# Substitutions in a minibinder against a Sulfolobaceae methyltransferase type 11 domain-containing protein

Target sequence: MYRRKPNPYVKLINGDKIIDVGCGSGQNCDQFKGRLVICLDLSLNQLNQARKKGCQNLVQADMEYLPFRDSSVDSLAYIASLHHLRDPSQALGEAQRVLKDKGEILVTVWLVQLKFFFLRRYIIKRSLINGKEVRRFYRLYYPWELKRIMESKGFVTKIYKLYRVNSLLPNNSLYYGIKSTA

Starting binder, 64 residues: MKKYEYFPKKIKDKKGRERPLGMITSDPEEYNEFVEDLNEYLEEAKKKGKKPTMEDFTESRKKK

This is the structural model for those sequences.
Amino acid sequence: MYRRKPNPYVKLINGDKIIDVGCGSGQNCDQFKGRLVICLDLSLNQLNQARKKGCQNLVQADMEYLPFRDSSVDSLAYIASLHHLRDPSQALGEAQRVLKDKGEILVTVWLVQLKFFFLRRYIIKRSLINGKEVRRFYRLYYPWELKRIMESKGFVTKIYKLYRVNSLLPNNSLYYGIKSTA
Amino acid sequence: MKKYEYFPKKIKDKKGRERPLGMITSDPEEYNEFVEDLNEYLEEAKKKGKKPTMEDFTESRKKK
Repeated sequence: MYRRKPNPYVKLINGDKIIDVGCGSGQNCDQFKGRLVICLDLSLNQLNQARKKGCQNLVQADMEYLPFRDSSVDSLAYIASLHHLRDPSQALGEAQRVLKDKGEILVTVWLVQLKFFFLRRYIIKRSLINGKEVRRFYRLYYPWELKRIMESKGFVTKIYKLYRVNSLLPNNSLYYGIKSTA
Repeated sequence: MKKYEYFPKKIKDKKGRERPLGMITSDPEEYNEFVEDLNEYLEEAKKKGKKPTMEDFTESRKKK
């Protein structure tokens, strides 16, 4: 269950007040021990699982409308979450709004892959949970695309890399950067 | 450890789509700020006879 393990790159985050945006069932919250981590997700069921896992600060909200004051957050993490939006522009605008000057942002997304039939940009994955179909939309990214999007939104790149999760070819990209000072 | 709960609220965006909003936190500062800002916004909307929206709530927090 590789998607249930903490993402190893969350260790790049150094800020004291951290929002794990699209936290799912809370795989990463224990990686920020000693700091204020807020787990934000649209799904109450996911947040209930995160609570059972020990995540202590839970927010049910839409990442396109973050319920935080301007310039109030040290770090944002979008671990395998931003790619659920067809257009990330509104969410990244909110990221710029809530981050402090020089605040950190970490983003991972799925890349286009041969196993998704003809390297399609938009896919819907389905799974059966207790006999019920659960369908999730993904906007997949070309290898360079996330970096260009983040830079077009005014973020300053510190690290950009491709990496593998259960794959012979890169299937994920990592963006780590900062909000520039105004 | 003390838990603070304000969860959930139903609020709509300007396109009429329901957006969930809520918080559970062990940080009293986060709880107080969230509850204060939300209650102030809802009271202002009520005084003006306006339906609350997520965009307007977000905008109300910009000056805090």

The site on this methyltransferase domain protein centred on a strand, N57 to A61, and the following loop, D62 to D70. The target's L36, I38 and L42 offered further nonpolar surface, and its helices contributed the charged R51, E94 and R97.

The binder's third strand paired with the target strand, with backbone hydrogen bonds from binder G22 and I24 to target Q60 and L58, respectively. Its first helix faced target I38, P67 and R69, and its second lay along the target loop from Y65 to D70. All structures and outcomes here were predicted by a model and have not been checked by experiment.

## Step 1: E30L

E30L, in the binder's first helix, brought a large predicted gain over the starting design. The glutamate had formed a salt bridge with target K17 while lying against the nonpolar L36 and I38. Leucine gave up that bridge and settled against target I38 and N57. An uncharged side chain probably suited this patch better, since shielding a carboxylate from water is costly.

Nearby, binder S26 exchanged a backbone hydrogen bond to target N57 for one with the backbone of Q56. This variant became the running best.

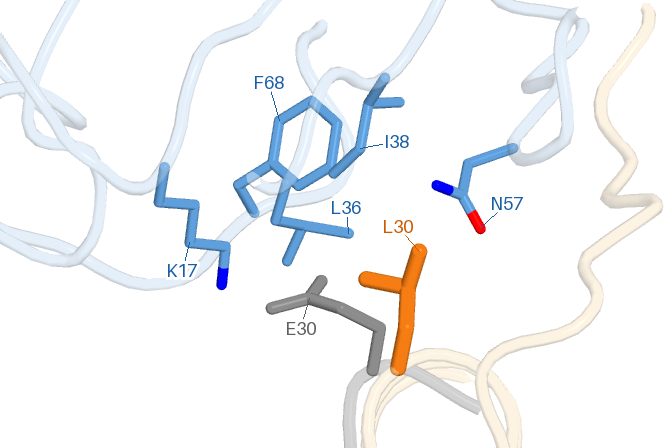
E30L, with the old side chain in gray, the new one in orange, and target K17, L36, I38, N57 and F68 in blue. Each close-up shows one of several predicted models, with close polar atoms joined by dashes; some don't hold up in repeat predictions, and the text doesn't count them.

## Step 2: E33S

The predicted effect of E33S, one turn along the same helix, was strongly negative. E33 had rested against target R69 and formed salt bridges with both R69 and K17, whereas the short, neutral serine only grazed R69. Binder S26 also lost a hydrogen bond to target Q56, and binder L30 its contact with N57. A long acidic side chain appeared to suit the space between these basic residues, and E33 was kept.

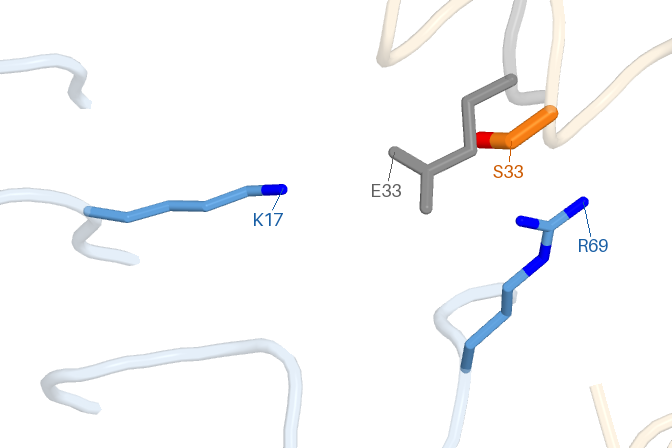
E33S, shown with target K17 and R69.

## Step 3: K3W, R19W and T58I

Together, K3W, R19W and T58I produced a large predicted loss, and none was carried forward. In the running best, R19 on the third strand formed a salt bridge with target D62 and leaned on Y65. Binder K3 sat near the like-charged target R51, and binder T58 made only faint contact.

The variant could not be placed reliably on the target. Losing the salt bridge was a plausible cause, but the added bulk at any of these positions could have contributed.

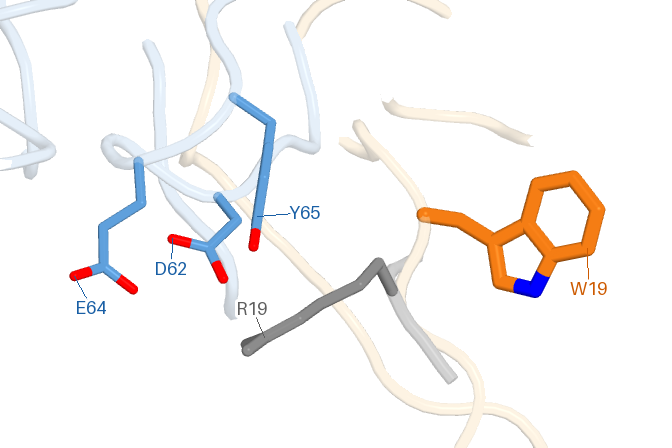
R19W with target D62, E64 and Y65, the variant superimposed on the earlier design's pose.

## Step 4: T25S

T25S, at the end of the third strand, left the prediction essentially unchanged. Serine preserved threonine's hydrogen bond to target N57, suggesting that the extra methyl group mattered little in this design. The running best retained T25.

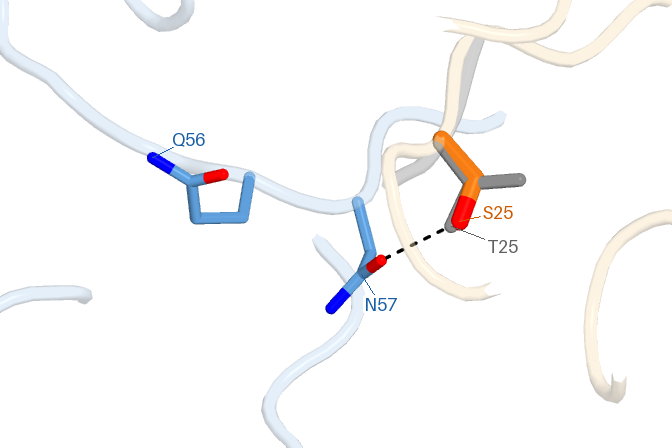
T25S beside target Q56 and N57.

## Step 5: P8S, D27N and R61L

A large predicted gain followed from P8S, D27N and R61L. In the running best, R61 on the second helix had only brushed target F68, D70 and R97. Leucine fitted against target P67, F68 and R69, and removed a positive charge from a region already holding arginines.

In the binder's loops, position 8 had no consistent target contact before or after, and position 27 stayed at the fringe of target L36 and N57. R61L was therefore the likeliest contributor, although it was not tested alone. All three substitutions entered the running best.

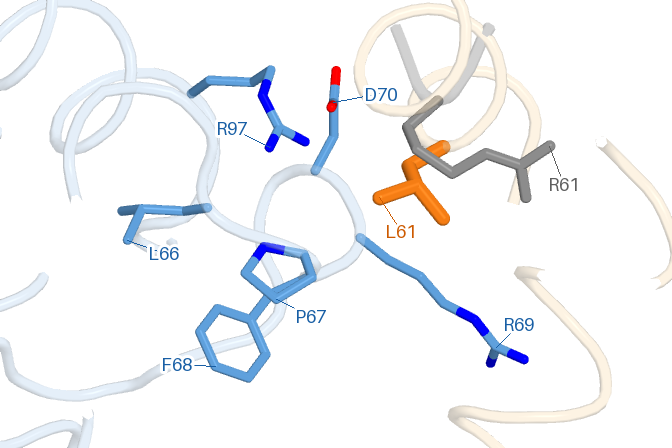
R61L with target residues L66 to D70 and R97.

## Step 6: L21K

For L21K, in the third strand, the predicted effect was strongly negative. Leucine had lain against target P67, while lysine found no lasting partner on the target. The proline ring offers a nonpolar face and nothing to balance a charge, which probably explained the loss. L21 stayed.

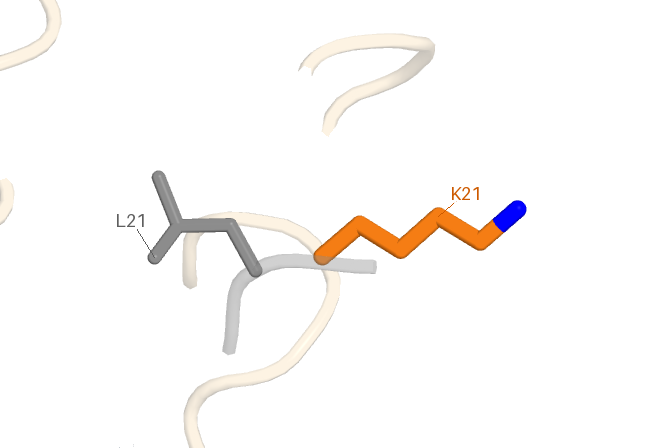
L21K, with the old binder superimposed on the new pose.

## Step 7: D37M

D37M, in the first helix, was predicted to be about neutral. Aspartate's salt bridge with target R69 gave way to methionine lying along the same arginine. Binder L30 picked up target L36, while binder E33 lost its packing against R69. Either the bridge was dispensable or the new packing made up for it. The running best kept D37.

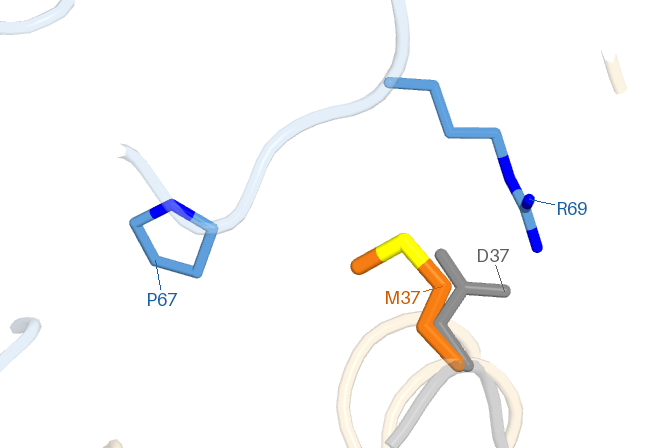
D37M near target P67 and R69.

## Step 8: K2R, L21F and D37N

Combining K2R, L21F and D37N gave a predicted loss. Phenylalanine kept leucine's contact with target P67 and also reached A61. Asparagine replaced the salt bridge to target R69 with a hydrogen bond, and binder position 2 remained without a regular partner.

The contacts did not single out a cause. Since D37M had shed the same bridge without harm, a poorer fit of the aromatic ring was one possibility. The set was not retained.

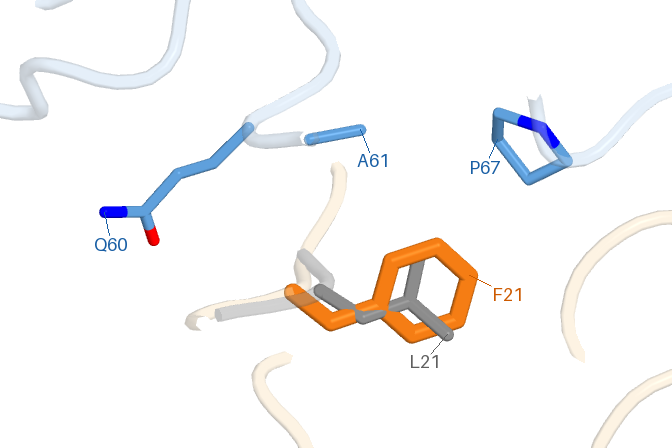
L21F with target Q60, A61 and P67.

## Step 9: P20V

P20V led to a large predicted loss. The proline, in the third strand, had nestled against target L42 and Q60, and with valine there was no dependable model of the complex. Valine is also nonpolar and similar in size, so proline's ring shape or its restraint on the backbone probably mattered. P20 remained in place.

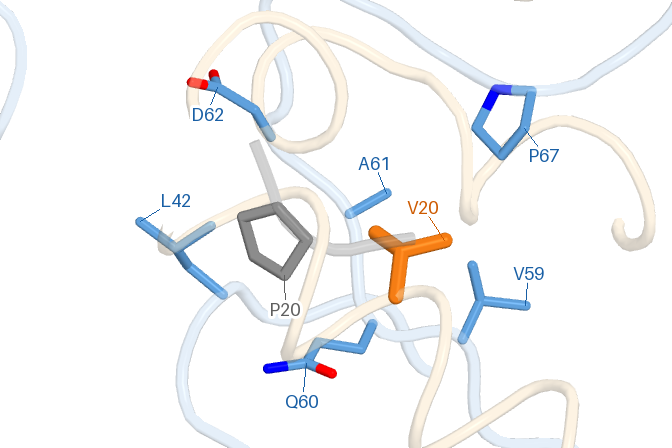
P20V overlaid on the earlier design's pose, with target L42, V59 to D62 and P67.

## Step 10: F7P

The predicted effect of F7P, in a binder loop, was positive. Neither side chain held a steady contact with the target, so direct contacts did not explain the result. Elsewhere, binder S8 gained a hydrogen bond to target Q60, and binder T25 and T58 closed onto target N57 and E94, respectively, while binder I24 lost its packing against target L58.

Proline may have stiffened the loop in a shape that presented the neighbouring serine to the target. F7P joined the running best.

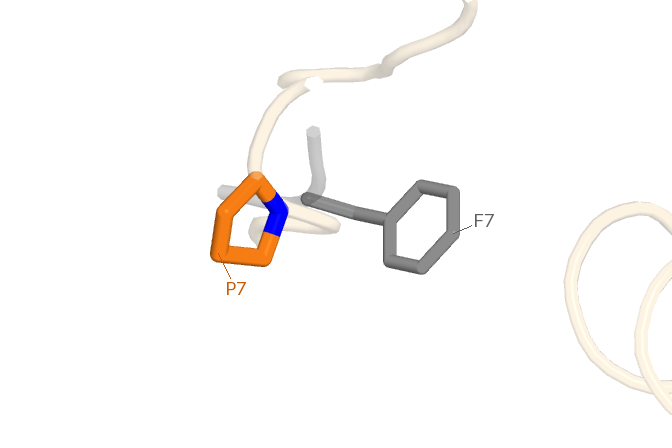
F7P in close-up, with no target residue near enough to be drawn.

## Step 11: M23E

With M23E, the predicted loss was large. Methionine had covered target V59 from the middle of the paired strand, and the glutamate variant had no reliable placement. A charge beside this nonpolar residue was probably too costly to bury, and M23 was kept.

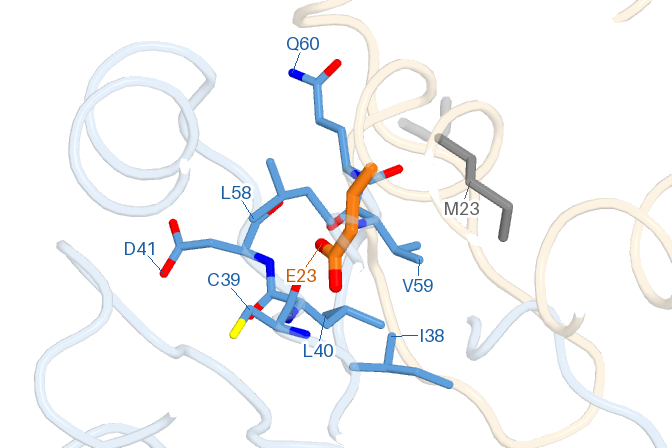
M23E overlaid on the earlier design's pose, with target I38 to D41 and L58 to Q60.

## Step 12: I24D, T58W and L61N

I24D, T58W and L61N had a strongly negative predicted effect and were set aside. Binder I24 had shared a backbone hydrogen bond with target L58. On the second helix, T58 had met target Y65 and E94, and L61 had covered target P67 to R69.

The variant's position on the target was uncertain, so its contacts could not be read. Aspartate is a poor strand former, tryptophan needs much more room than threonine, and asparagine lacks leucine's nonpolar surface; any of these could have been responsible.

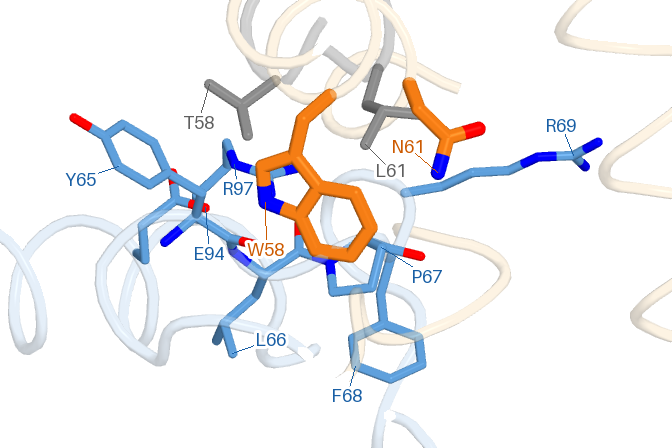
L61N and T58W overlaid on the earlier design's pose, with target Y65 to R69, E94 and R97.

## Step 13: N27I, D37H and L61A

The variant carrying N27I, D37H and L61A showed a predicted loss. Isoleucine gained a contact with target L36, but histidine lay against target R69 without aspartate's salt bridge, and alanine scarcely reached the loop that leucine had covered. Binder S26 also lost its hydrogen bonds to target Q56.

Given the earlier tolerance of D37M, the shortened side chain at 61 seemed a likelier cause than the missing bridge, though neither was isolated here. The running best was unchanged.

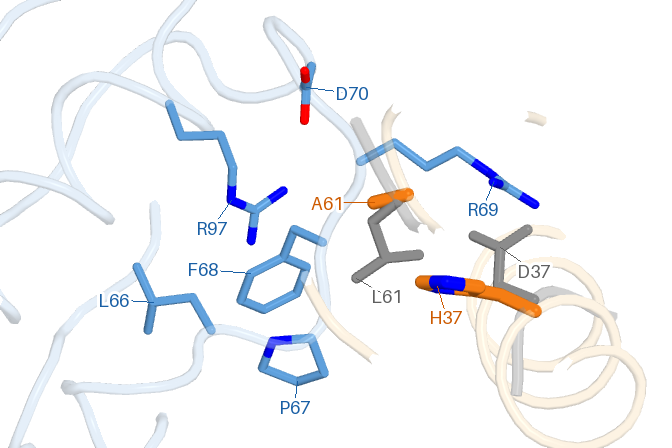
L61A and D37H with target L66 to D70 and R97.

## Step 14: K3Q, E55R and L61P

A large predicted loss accompanied K3Q, E55R and L61P. Binder position 3 stayed peripheral. Arginine at 55 still lay against target Y65 but lost the hydrogen bond to it, and gained a salt bridge with target E94 while approaching the like-charged R97.

Proline at 61 kept only a glancing contact with target R69 and may have distorted the second helix, since it cannot donate a backbone hydrogen bond. Binder E33 also lost its salt bridge to R69. These effects could not be separated, and none of the substitutions was kept.

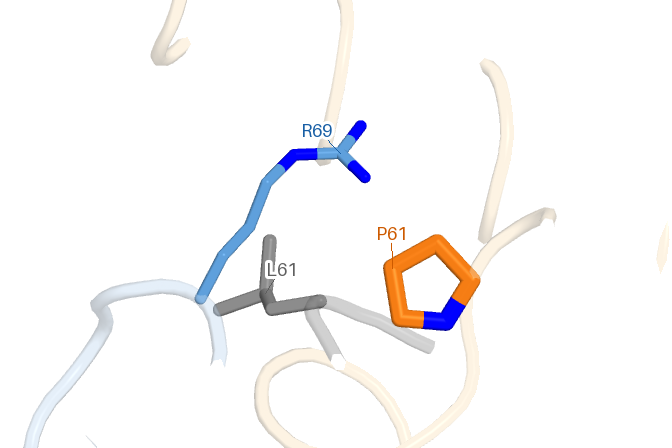
L61P beside target R69, with the old binder superimposed on the new pose.

## Step 15: T25I, T58A and L61I

For T25I, T58A and L61I, the predicted effect was strongly negative. Isoleucine at 25 touched target N57 without threonine's hydrogen bond, and neighbouring S26 lost its backbone pairing with target Q56. Alanine at 58 gave up target E94 and hardly reached Y65. Isoleucine at 61 kept target P67 but met R97 in place of F68 and R69.

Several modest changes in shape and hydrogen bonding may have added up. The running best stood.

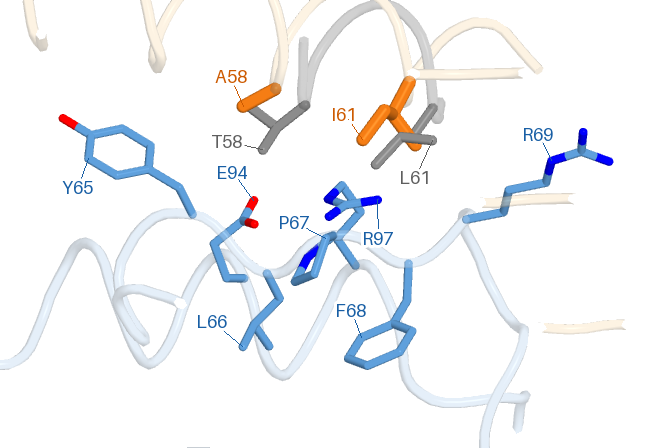
L61I and T58A with target Y65 to R69, E94 and R97.

## The design with F7P, P8S, D27N, E30L and R61L

The best design in the series was that of step 10, which had a confidently modelled interface and a large predicted gain over the start.

Final binder: MKKYEYPSKKIKDKKGRERPLGMITSNPELYNEFVEDLNEYLEEAKKKGKKPTMEDFTESLKKK

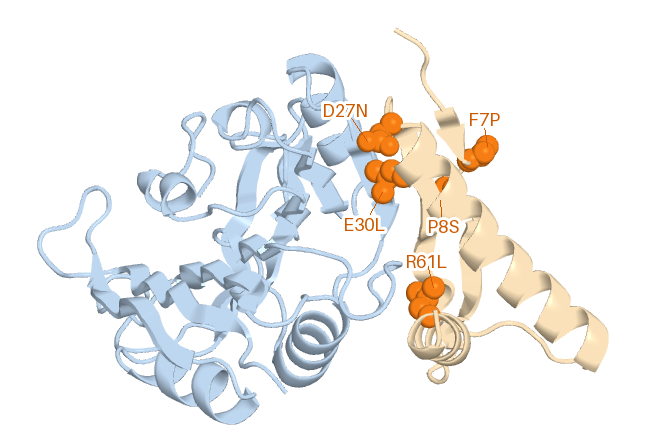
The final complex, with the target in pale blue, the binder in pale orange, and side chains that differ from the start as orange spheres.

## What this target wanted from a binder

The predictions favored a binder whose G22, I24 and S26 paired with the backbone of target Q60, L58 and Q56. Nonpolar side chains supported that pairing: binder P20 against target L42, L21 against P67, and M23 against V59. Either threonine or serine served at binder position 25, and proline was preferred to phenylalanine at loop position 7.

In the binder's helices, the predictions favored leucine at 30 beside target I38, and glutamate at 33 within reach of target R69, while position 37 accepted aspartate or methionine. Leucine at 61 over target P67 to R69, with E55 and T58 against target Y65, also appeared useful, although that evidence came only from combined substitutions.

The clearest things to avoid, as modelled, were lysine at binder position 21 or glutamate at 23, valine in place of P20, and a short neutral side chain at 33. Every variant that replaced L61 also fared worse, even when it gained contacts elsewhere.